The starting design was a 90-residue minibinder that rested its third and fourth helices against the target, a rhodanese-like protein from the Bacteroidota/Chlorobiota group. All structures and outcomes here are computational predictions, and none was checked by experiment.

Target sequence: MDITEIRTPKRSKNHMIPNKIGTEPDLVEVDTTWCSIQPMQVAQGVLTVGELEVHHHQKKDLPVIDVRKPDTTGAVSISGSKYIPYDELVERMDELDENNPTIFFCNGPQCPQSSIAIKNLLSAGYPANKILYYRGGMHDWITLGLPVQGSLQGK

Starting binder sequence: NREKEAFERLLSQASFISEELRQLFREVFEIITSGGKNNRKKIKEAFVKLMDFILEEAESLSEEQRESLFQLFQLVVNIRLLLYRFEYQQ

Predicted structure:
């Protein structure tokens, strides 16, 4: 029975690179089949933010957390982000800065990892107004060419 | 073309932004819709500059004006995401 199976994209080192659309030279396809498409609002009281807010956090040294589980050596993240996998986040809650709003992100709207992380934090009592959800994630960040860290960015 | 017409329409509706920011939006739009080998670096620099300018002007705007400005920025982001291109084939 495959109706209960969440659609999982084939893992690939190049899944972050959009594919061209047929003969349209300036259009690309972004893979949206990763998982279910996440809602615009994950939970009540949790704001959904974009690149502008992430940029603001970077400039002010405010916290940005990457909740992905990296698959191989050379993984890339948003410059200045701290890496805490979504399934370790509650156990590592003392590493979070409760005095400031924190941005949480993963690969993008097709990726459930940040939604799960946020819901787990809320269940553990973390205040919703200290959580910001960057829904666009790595797919949008990389596509816009914005600064990253890791082996690819360091070159 | 249709992306340019939609962009100009929304930009004109943001009547409250400075001429400097308006010109920057136009410059960024041209960079993201152009092609070429080195566009990734230009696009990064253009988006960072645009975001810096937006954040500075937003401090003096009403909440409604900020929402309009951020929606215009989101349109520019969405256009770039649709037109994404890698330049490593040379």
């Amino acid at each position: 029975m495959d109706i209960t199976e969440i659609r999982t994209p084939k893992r690939s080192k190049n899944h972050m690179i959009p594919n061209k659309i047929g003969t349209e030279p300036d259009l690309v396809e972004v893979d949206t089949t990763w998982c279910s498409i996440q809602p615009m609002q994950v939970a009540q009281g949790v704001l959904t933010v974009g690149e502008l807010e992430v940029h603001h956090h970077q400039k002010k040294d405010l916290p940005v957390i990457d909740v992905r589980k990296p698959d191989t050596t050379g993984a890339v993240s948003i410059s200045g982000s701290k890496y805490i996998p979504y399934d370790e986040l509650v156990e590592r809650m003392d590493e979070l800065d409760e005095n400031n709003p924190t941005i949480f992100f993963c690969n993008g709207p097709q990726c459930p990892q940040s939604s799960i992380a946020i819901k787990n934090l809320l269940s553990a009592g973390y205040p919703a107004n200290k959580i910001l959800y960057y829904r666009g994630g790595m797919h949008d960040w990389i596509t816009l060419g914005l600064p990253v860290q890791g082996s690819l960015q360091g070159k | 073309n249709r992306e340019k017409e939609a962009f100009e329409r929304l930009l004109s509706q943001a009547s409250f932004i400075s001429e400097e920011l308006r010109q920057l939006f136009r410059e960024v739009f041209e960079i993201i819709t152009s092609g070429g080998k080195n566009n990734r670096k230009k696009i990064k620099e253009a988006f960072v500059k645009l975001m810096d300018f937006i954040l500075e002007e937003a401090e003096s705007l009403s909440e409604e004006q900020r929402e309009s400005l951020f929606q215009l920025f989101q349109l520019v982001v969405n256009i770039r995401l649709l037109l994404y291109r890698f330049e490593y084939q040379q």

The binder covered two neighboring patches. Its M51, I54, L55, F70 and F73 gathered around target L52, while its D52 formed a hydrogen bond with target H55 and a salt bridge with target K59. At the other patch, binder F47, V77, R80 and L81 surrounded target L144. Binder R80 also hydrogen-bonded to the backbone of target T143, and binder K44 lay against the target loop at G145 and P147.

The first trial, V48I, was predicted to be advantageous. The valine, in binder helix 3, had only grazed target H55 and L146. In a shifted pose, isoleucine packed against target P147, suggesting that its extra carbon helped it reach the nonpolar proline ring. This variant became the template, the best design so far, on which the next trial was built and against which it was judged.

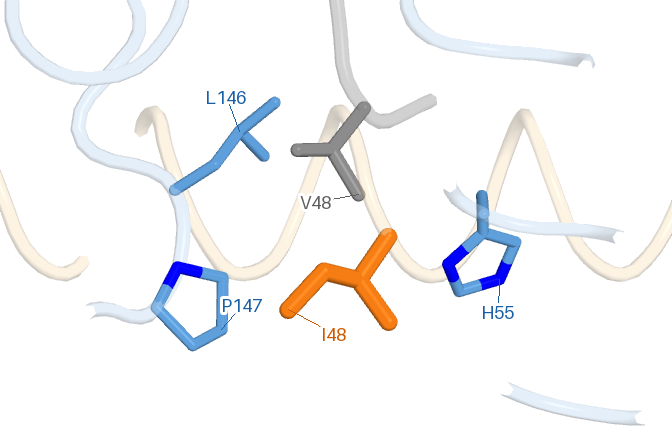
V48I beside target H55, L146 and P147, with the old side chain in gray, the new one in orange and target residues in blue. These views use one predicted model apiece and draw its polar contacts as dashes; the text goes by what most predictions agree on, which may be fewer bonds.

Trial 2 introduced I43M+K44R, which was predicted to be advantageous. In helix 3, methionine settled against target L144, which isoleucine had scarcely reached. Arginine kept lysine's contact with target G145 and extended along L146 and P147. The pose shifted, and binder L81 left target L144. Longer side chains probably covered this surface better, though their contributions could not be separated. Both mutations joined the template.

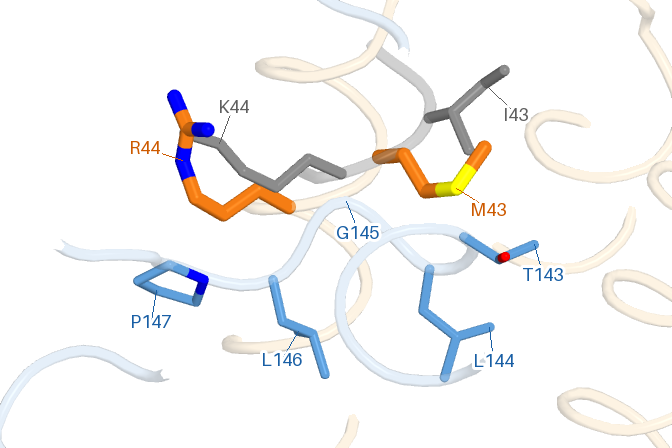
I43M+K44R with target residues T143 through P147.

N38P+R40Y, in trial 3, was predicted to be advantageous. Binder position 38, in a loop, made no lasting target contact as either residue. In helix 3, R40 had brushed target I142, G145 and L146, whereas tyrosine lay against G145 in an adjusted pose. Glycine leaves its backbone exposed to a flat ring, and proline can stiffen a loop, so either mutation might have helped. Both were carried forward.

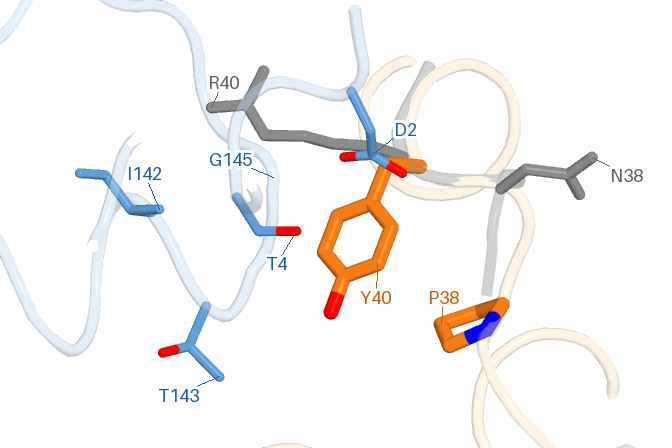
N38P+R40Y near target D2, T4, I142, T143 and G145, with the old binder superimposed on the new pose.

In trial 4, E3H+F86E was predicted to be tolerated, with no clear gain or loss. These positions, in binder helices 1 and 4, had no persistent contact with the target before or after, which may explain why such different chemistry mattered so little. The pose moved, but the template was retained.

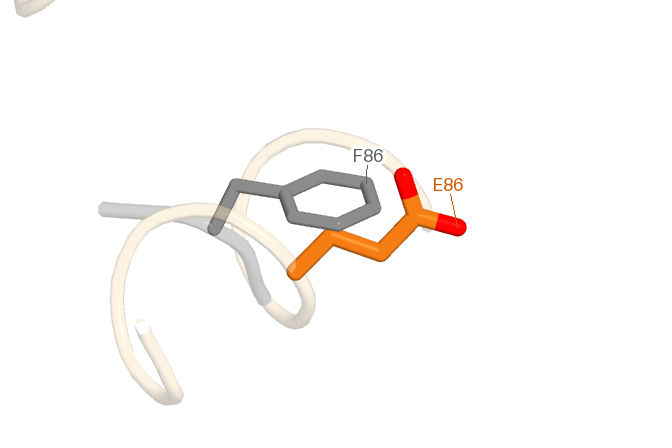
F86E, with no target residue close enough to be drawn.

Trial 5 combined F47L+V77W and was predicted to be severely damaging. Leucine in helix 3 only skimmed target L144, where phenylalanine had packed. Tryptophan in helix 4 kept valine's contact with L144 and also reached target E51. As the pose shifted, binder M51 lost target E51, binder I54 lost target L52, and binder R80 lost its hydrogen bond to the target T143 backbone. Shrinking one side chain while enlarging the other apparently upset the fit across both patches.

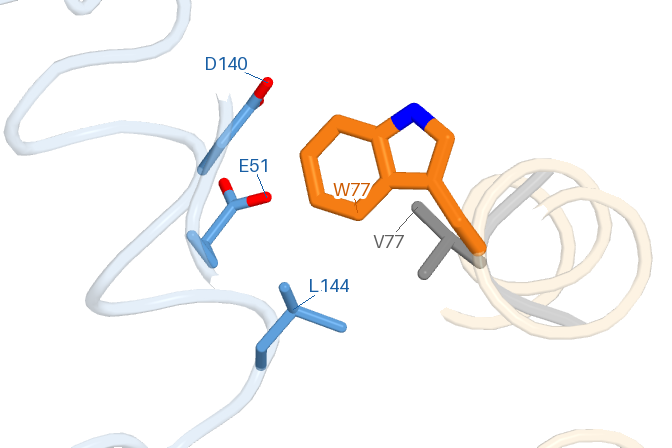
V77W near target E51, D140 and L144, with the old binder overlaid on the new pose.

The prediction for trial 6, Q13K+L81K, was that it would be damaging. Position 13, in binder helix 1, stayed clear of the target. In helix 4, L81 had packed against target D140 and T143. In the altered pose, lysine kept D140 and formed a salt bridge with it, but gave up T143. The new charge pair may not have repaid the lost nonpolar packing, although a cost from Q13K could not be excluded.

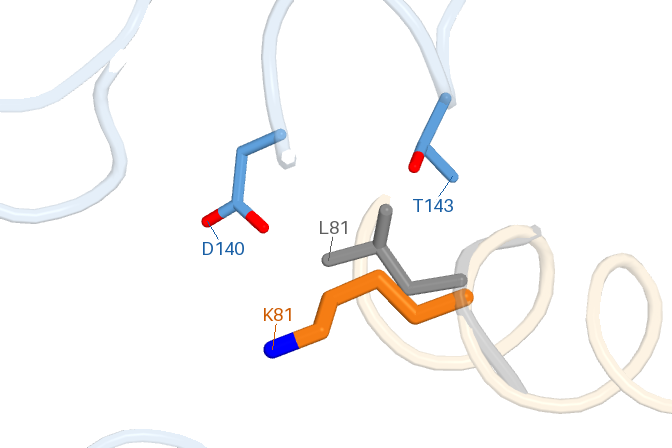
L81K with target D140 and T143, the old binder laid over the new pose.

R44L, tested alone in trial 7, was predicted to be strongly damaging. Leucine touched target G145, L146 and P147 just as arginine had, while the pose shifted and binder M51 parted from target E51. These contacts did little to explain so large a loss. Arginine's length or charge may have mattered, since the target is rich in nearby backbone carbonyls along this loop.

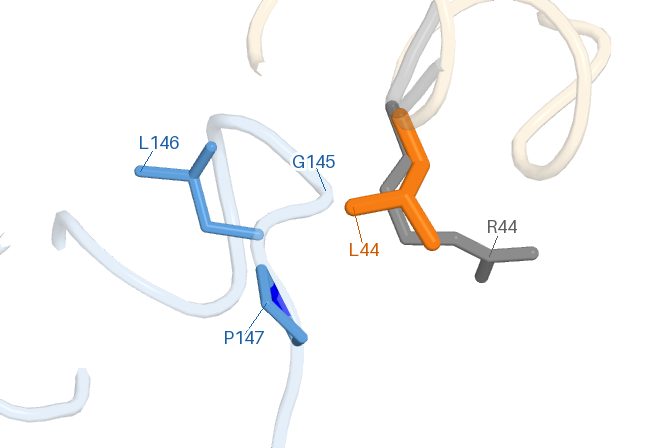
R44L against target G145, L146 and P147, with the old binder aligned to the new pose.

Trial 8 used R44L+F47Y, predicted to be highly damaging. This time leucine held target L146 and P147 but not G145, while tyrosine preserved phenylalanine's packing on target L144. With the change in pose, binder I48 gained target H55, binder M43 lost target L144, and binder M51 lost target L146. Because R44L alone had carried a large penalty, the result said little about tyrosine beyond its failure to rescue the design.

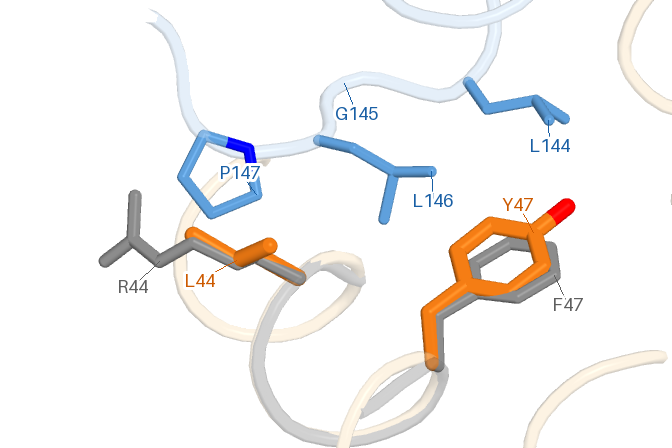
R44L+F47Y beside target L144 through P147, with the old binder superimposed on the new pose.

I31V, in trial 9, was predicted to be tolerated and essentially neutral. Neither side chain at this position in binder helix 2 engaged the target steadily. Although the pose shifted, trimming a carbon away from the interface seemed to matter little, and the template stayed as it was.

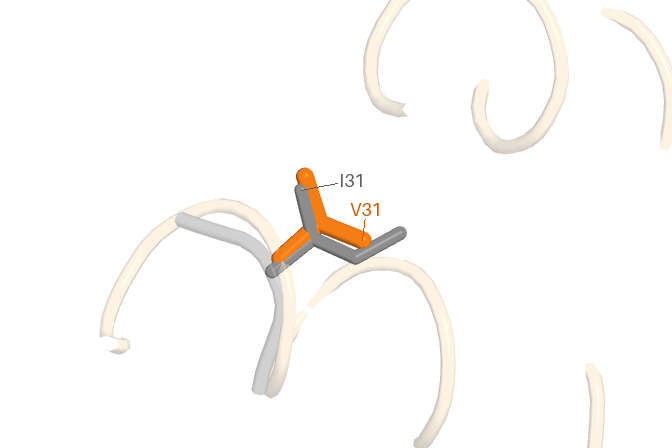
I31V, with no target residue near enough to show.

For trial 10, K37M+I48S was predicted to be severely damaging. In the template, binder loop residue K37 formed a salt bridge with target E5, which uncharged methionine could not keep. Serine at position 48 only brushed target H55, L146 and P147, in place of isoleucine's packing on the proline. Binder L81 regained target L144 in the shifted pose. Either loss could have been responsible, though a cost from the small serine would agree with the earlier benefit of V48I.

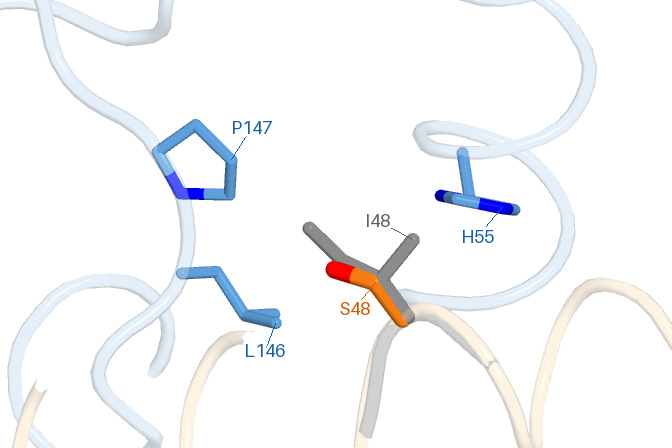
I48S near target H55, L146 and P147, with the old binder overlaid on the new pose.

Trial 11 made the single mutation F73M, predicted to be tolerated with little net change. The phenylalanine in helix 4 had rested on target L52, and methionine made no stable target contact. That contact appeared dispensable, perhaps because binder M51, I54, L55 and F70 still surrounded the target leucine. The template kept F73.

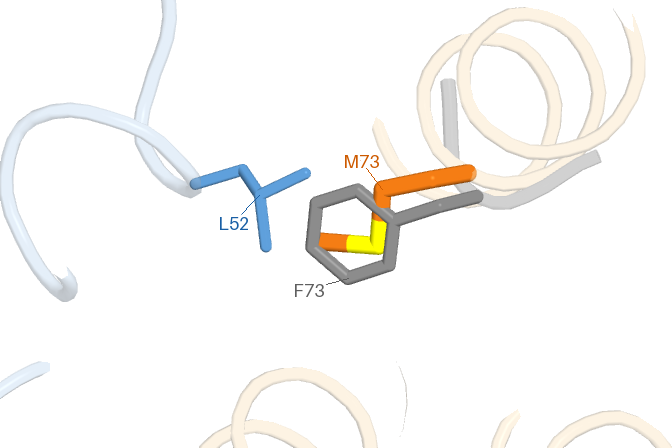
F73M beside target L52.

Y40F+L55I was predicted to be damaging in trial 12. The pose shifted, yet phenylalanine still lay on target G145, and isoleucine, like leucine, met target L52 and H56. The contacts therefore offered no clear explanation. Removing the tyrosine hydroxyl or placing a beta-branched residue in helix 3 might have been costly.

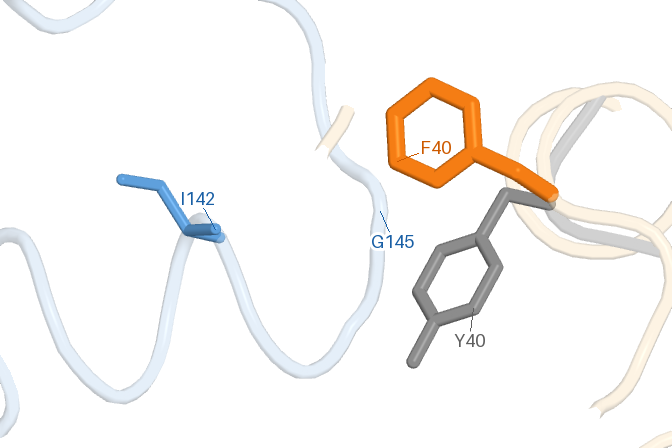
Y40F near target I142 and G145, with the old binder laid over the new pose.

Trial 13, F47W+D52T, was predicted to be damaging. Tryptophan kept the packing on target L144, hydrogen-bonded to its backbone and reached target L146. Threonine retained aspartate's hydrogen bond to target H55 but lost the salt bridge to target K59. As the pose moved, binder I48 gained target H55 and binder L81 gained target L144, while binder M51 lost target L146. The missing charge or the bulkier ring may have outweighed the added contacts.

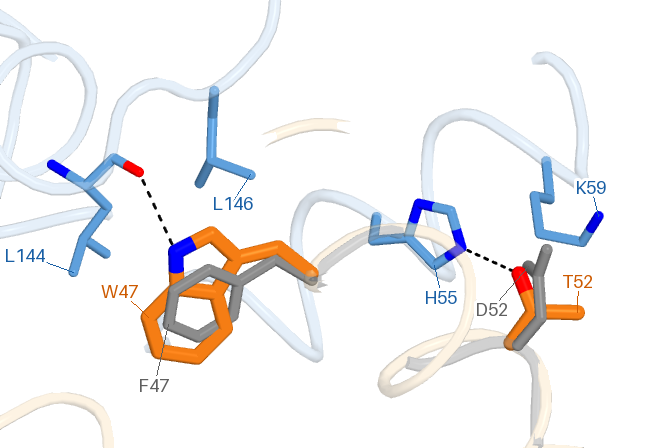
F47W+D52T with target H55, K59, L144 and L146, the old binder aligned to the new pose.

In trial 14, Y40D+Y84F was predicted to be damaging. Aspartate lost tyrosine's hold on target G145, and binder M43 slipped off target L144 as the pose changed. In helix 4, phenylalanine packed on target T143 as tyrosine had. Loss of the ring at position 40 seemed the likelier cause, although neither mutation was tested alone.

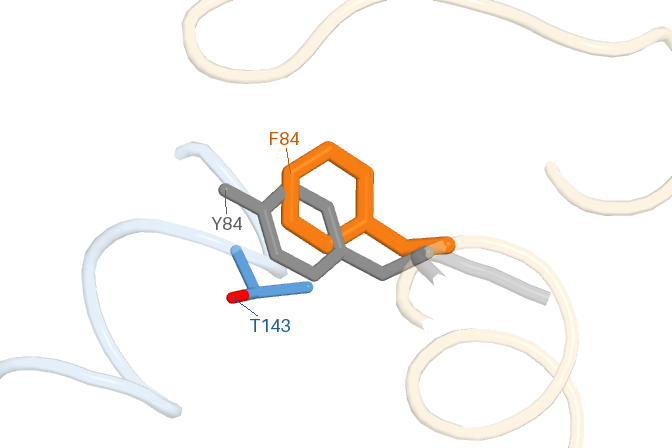
Y84F against target T143, with the old binder superimposed on the new pose.

M43S+L55N, in trial 15, was predicted to be very damaging. Serine no longer reached target L144, and asparagine only grazed target L52, H55 and H56, where leucine had packed on L52 and H56. The binder adopted a different pose. Placing smaller, polar residues at both ends of helix 3's contact face probably loosened its grip on both patches.

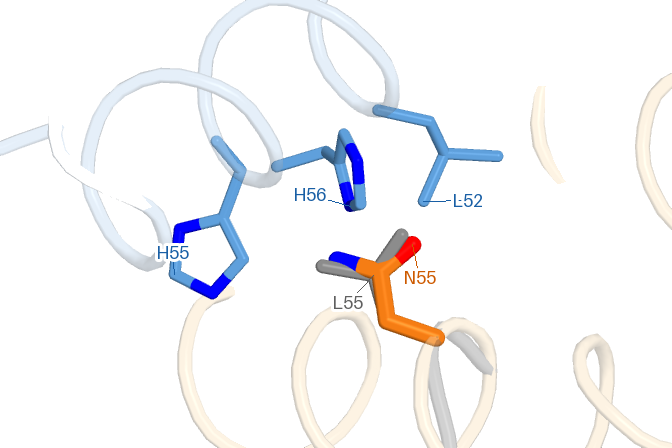
L55N near target L52, H55 and H56, with the old binder overlaid on the new pose.

The best design overall was the template from trial 3, carrying N38P+R40Y+I43M+K44R+V48I. It was predicted to be far better than the starting design, and its interface was modelled with confidence.

Final binder sequence: NREKEAFERLLSQASFISEELRQLFREVFEIITSGGKPNYKKMREAFIKLMDFILEEAESLSEEQRESLFQLFQLVVNIRLLLYRFEYQQ

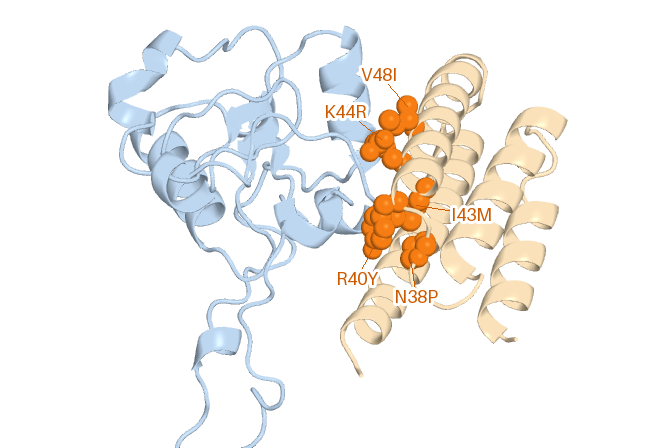
The whole final complex, with the target in pale blue, the binder in pale orange and side chains that differ from the start as orange spheres.

The predictions favored a binder that covered target L52 and L144 with nonpolar side chains and followed the adjoining target loop from G145 to P147. Binder M51, I54, L55 and F70 carried the L52 patch, where F73 was replaceable. Binder M43, F47 and V77 enclosed L144, with L81 and Y84 alongside on target T143. Along the loop, the clearest preferences on the binder were isoleucine over valine at 48 and arginine over leucine at 44, with more tentative support for tyrosine at 40. Polar partners completed the favored interface: binder K37 for target E5, binder D52 for target H55 and K59, and binder R80 for the target T143 backbone.

The predictions disfavored variants with small polar residues at binder positions 40, 43, 48 or 55, tryptophan at 47 or 77, lysine at 81, or lost charges at 37 or 52, although all of these came from paired mutations. An added salt bridge or hydrogen bond did not ensure a better predicted design when existing packing or charge pairing was lost with it.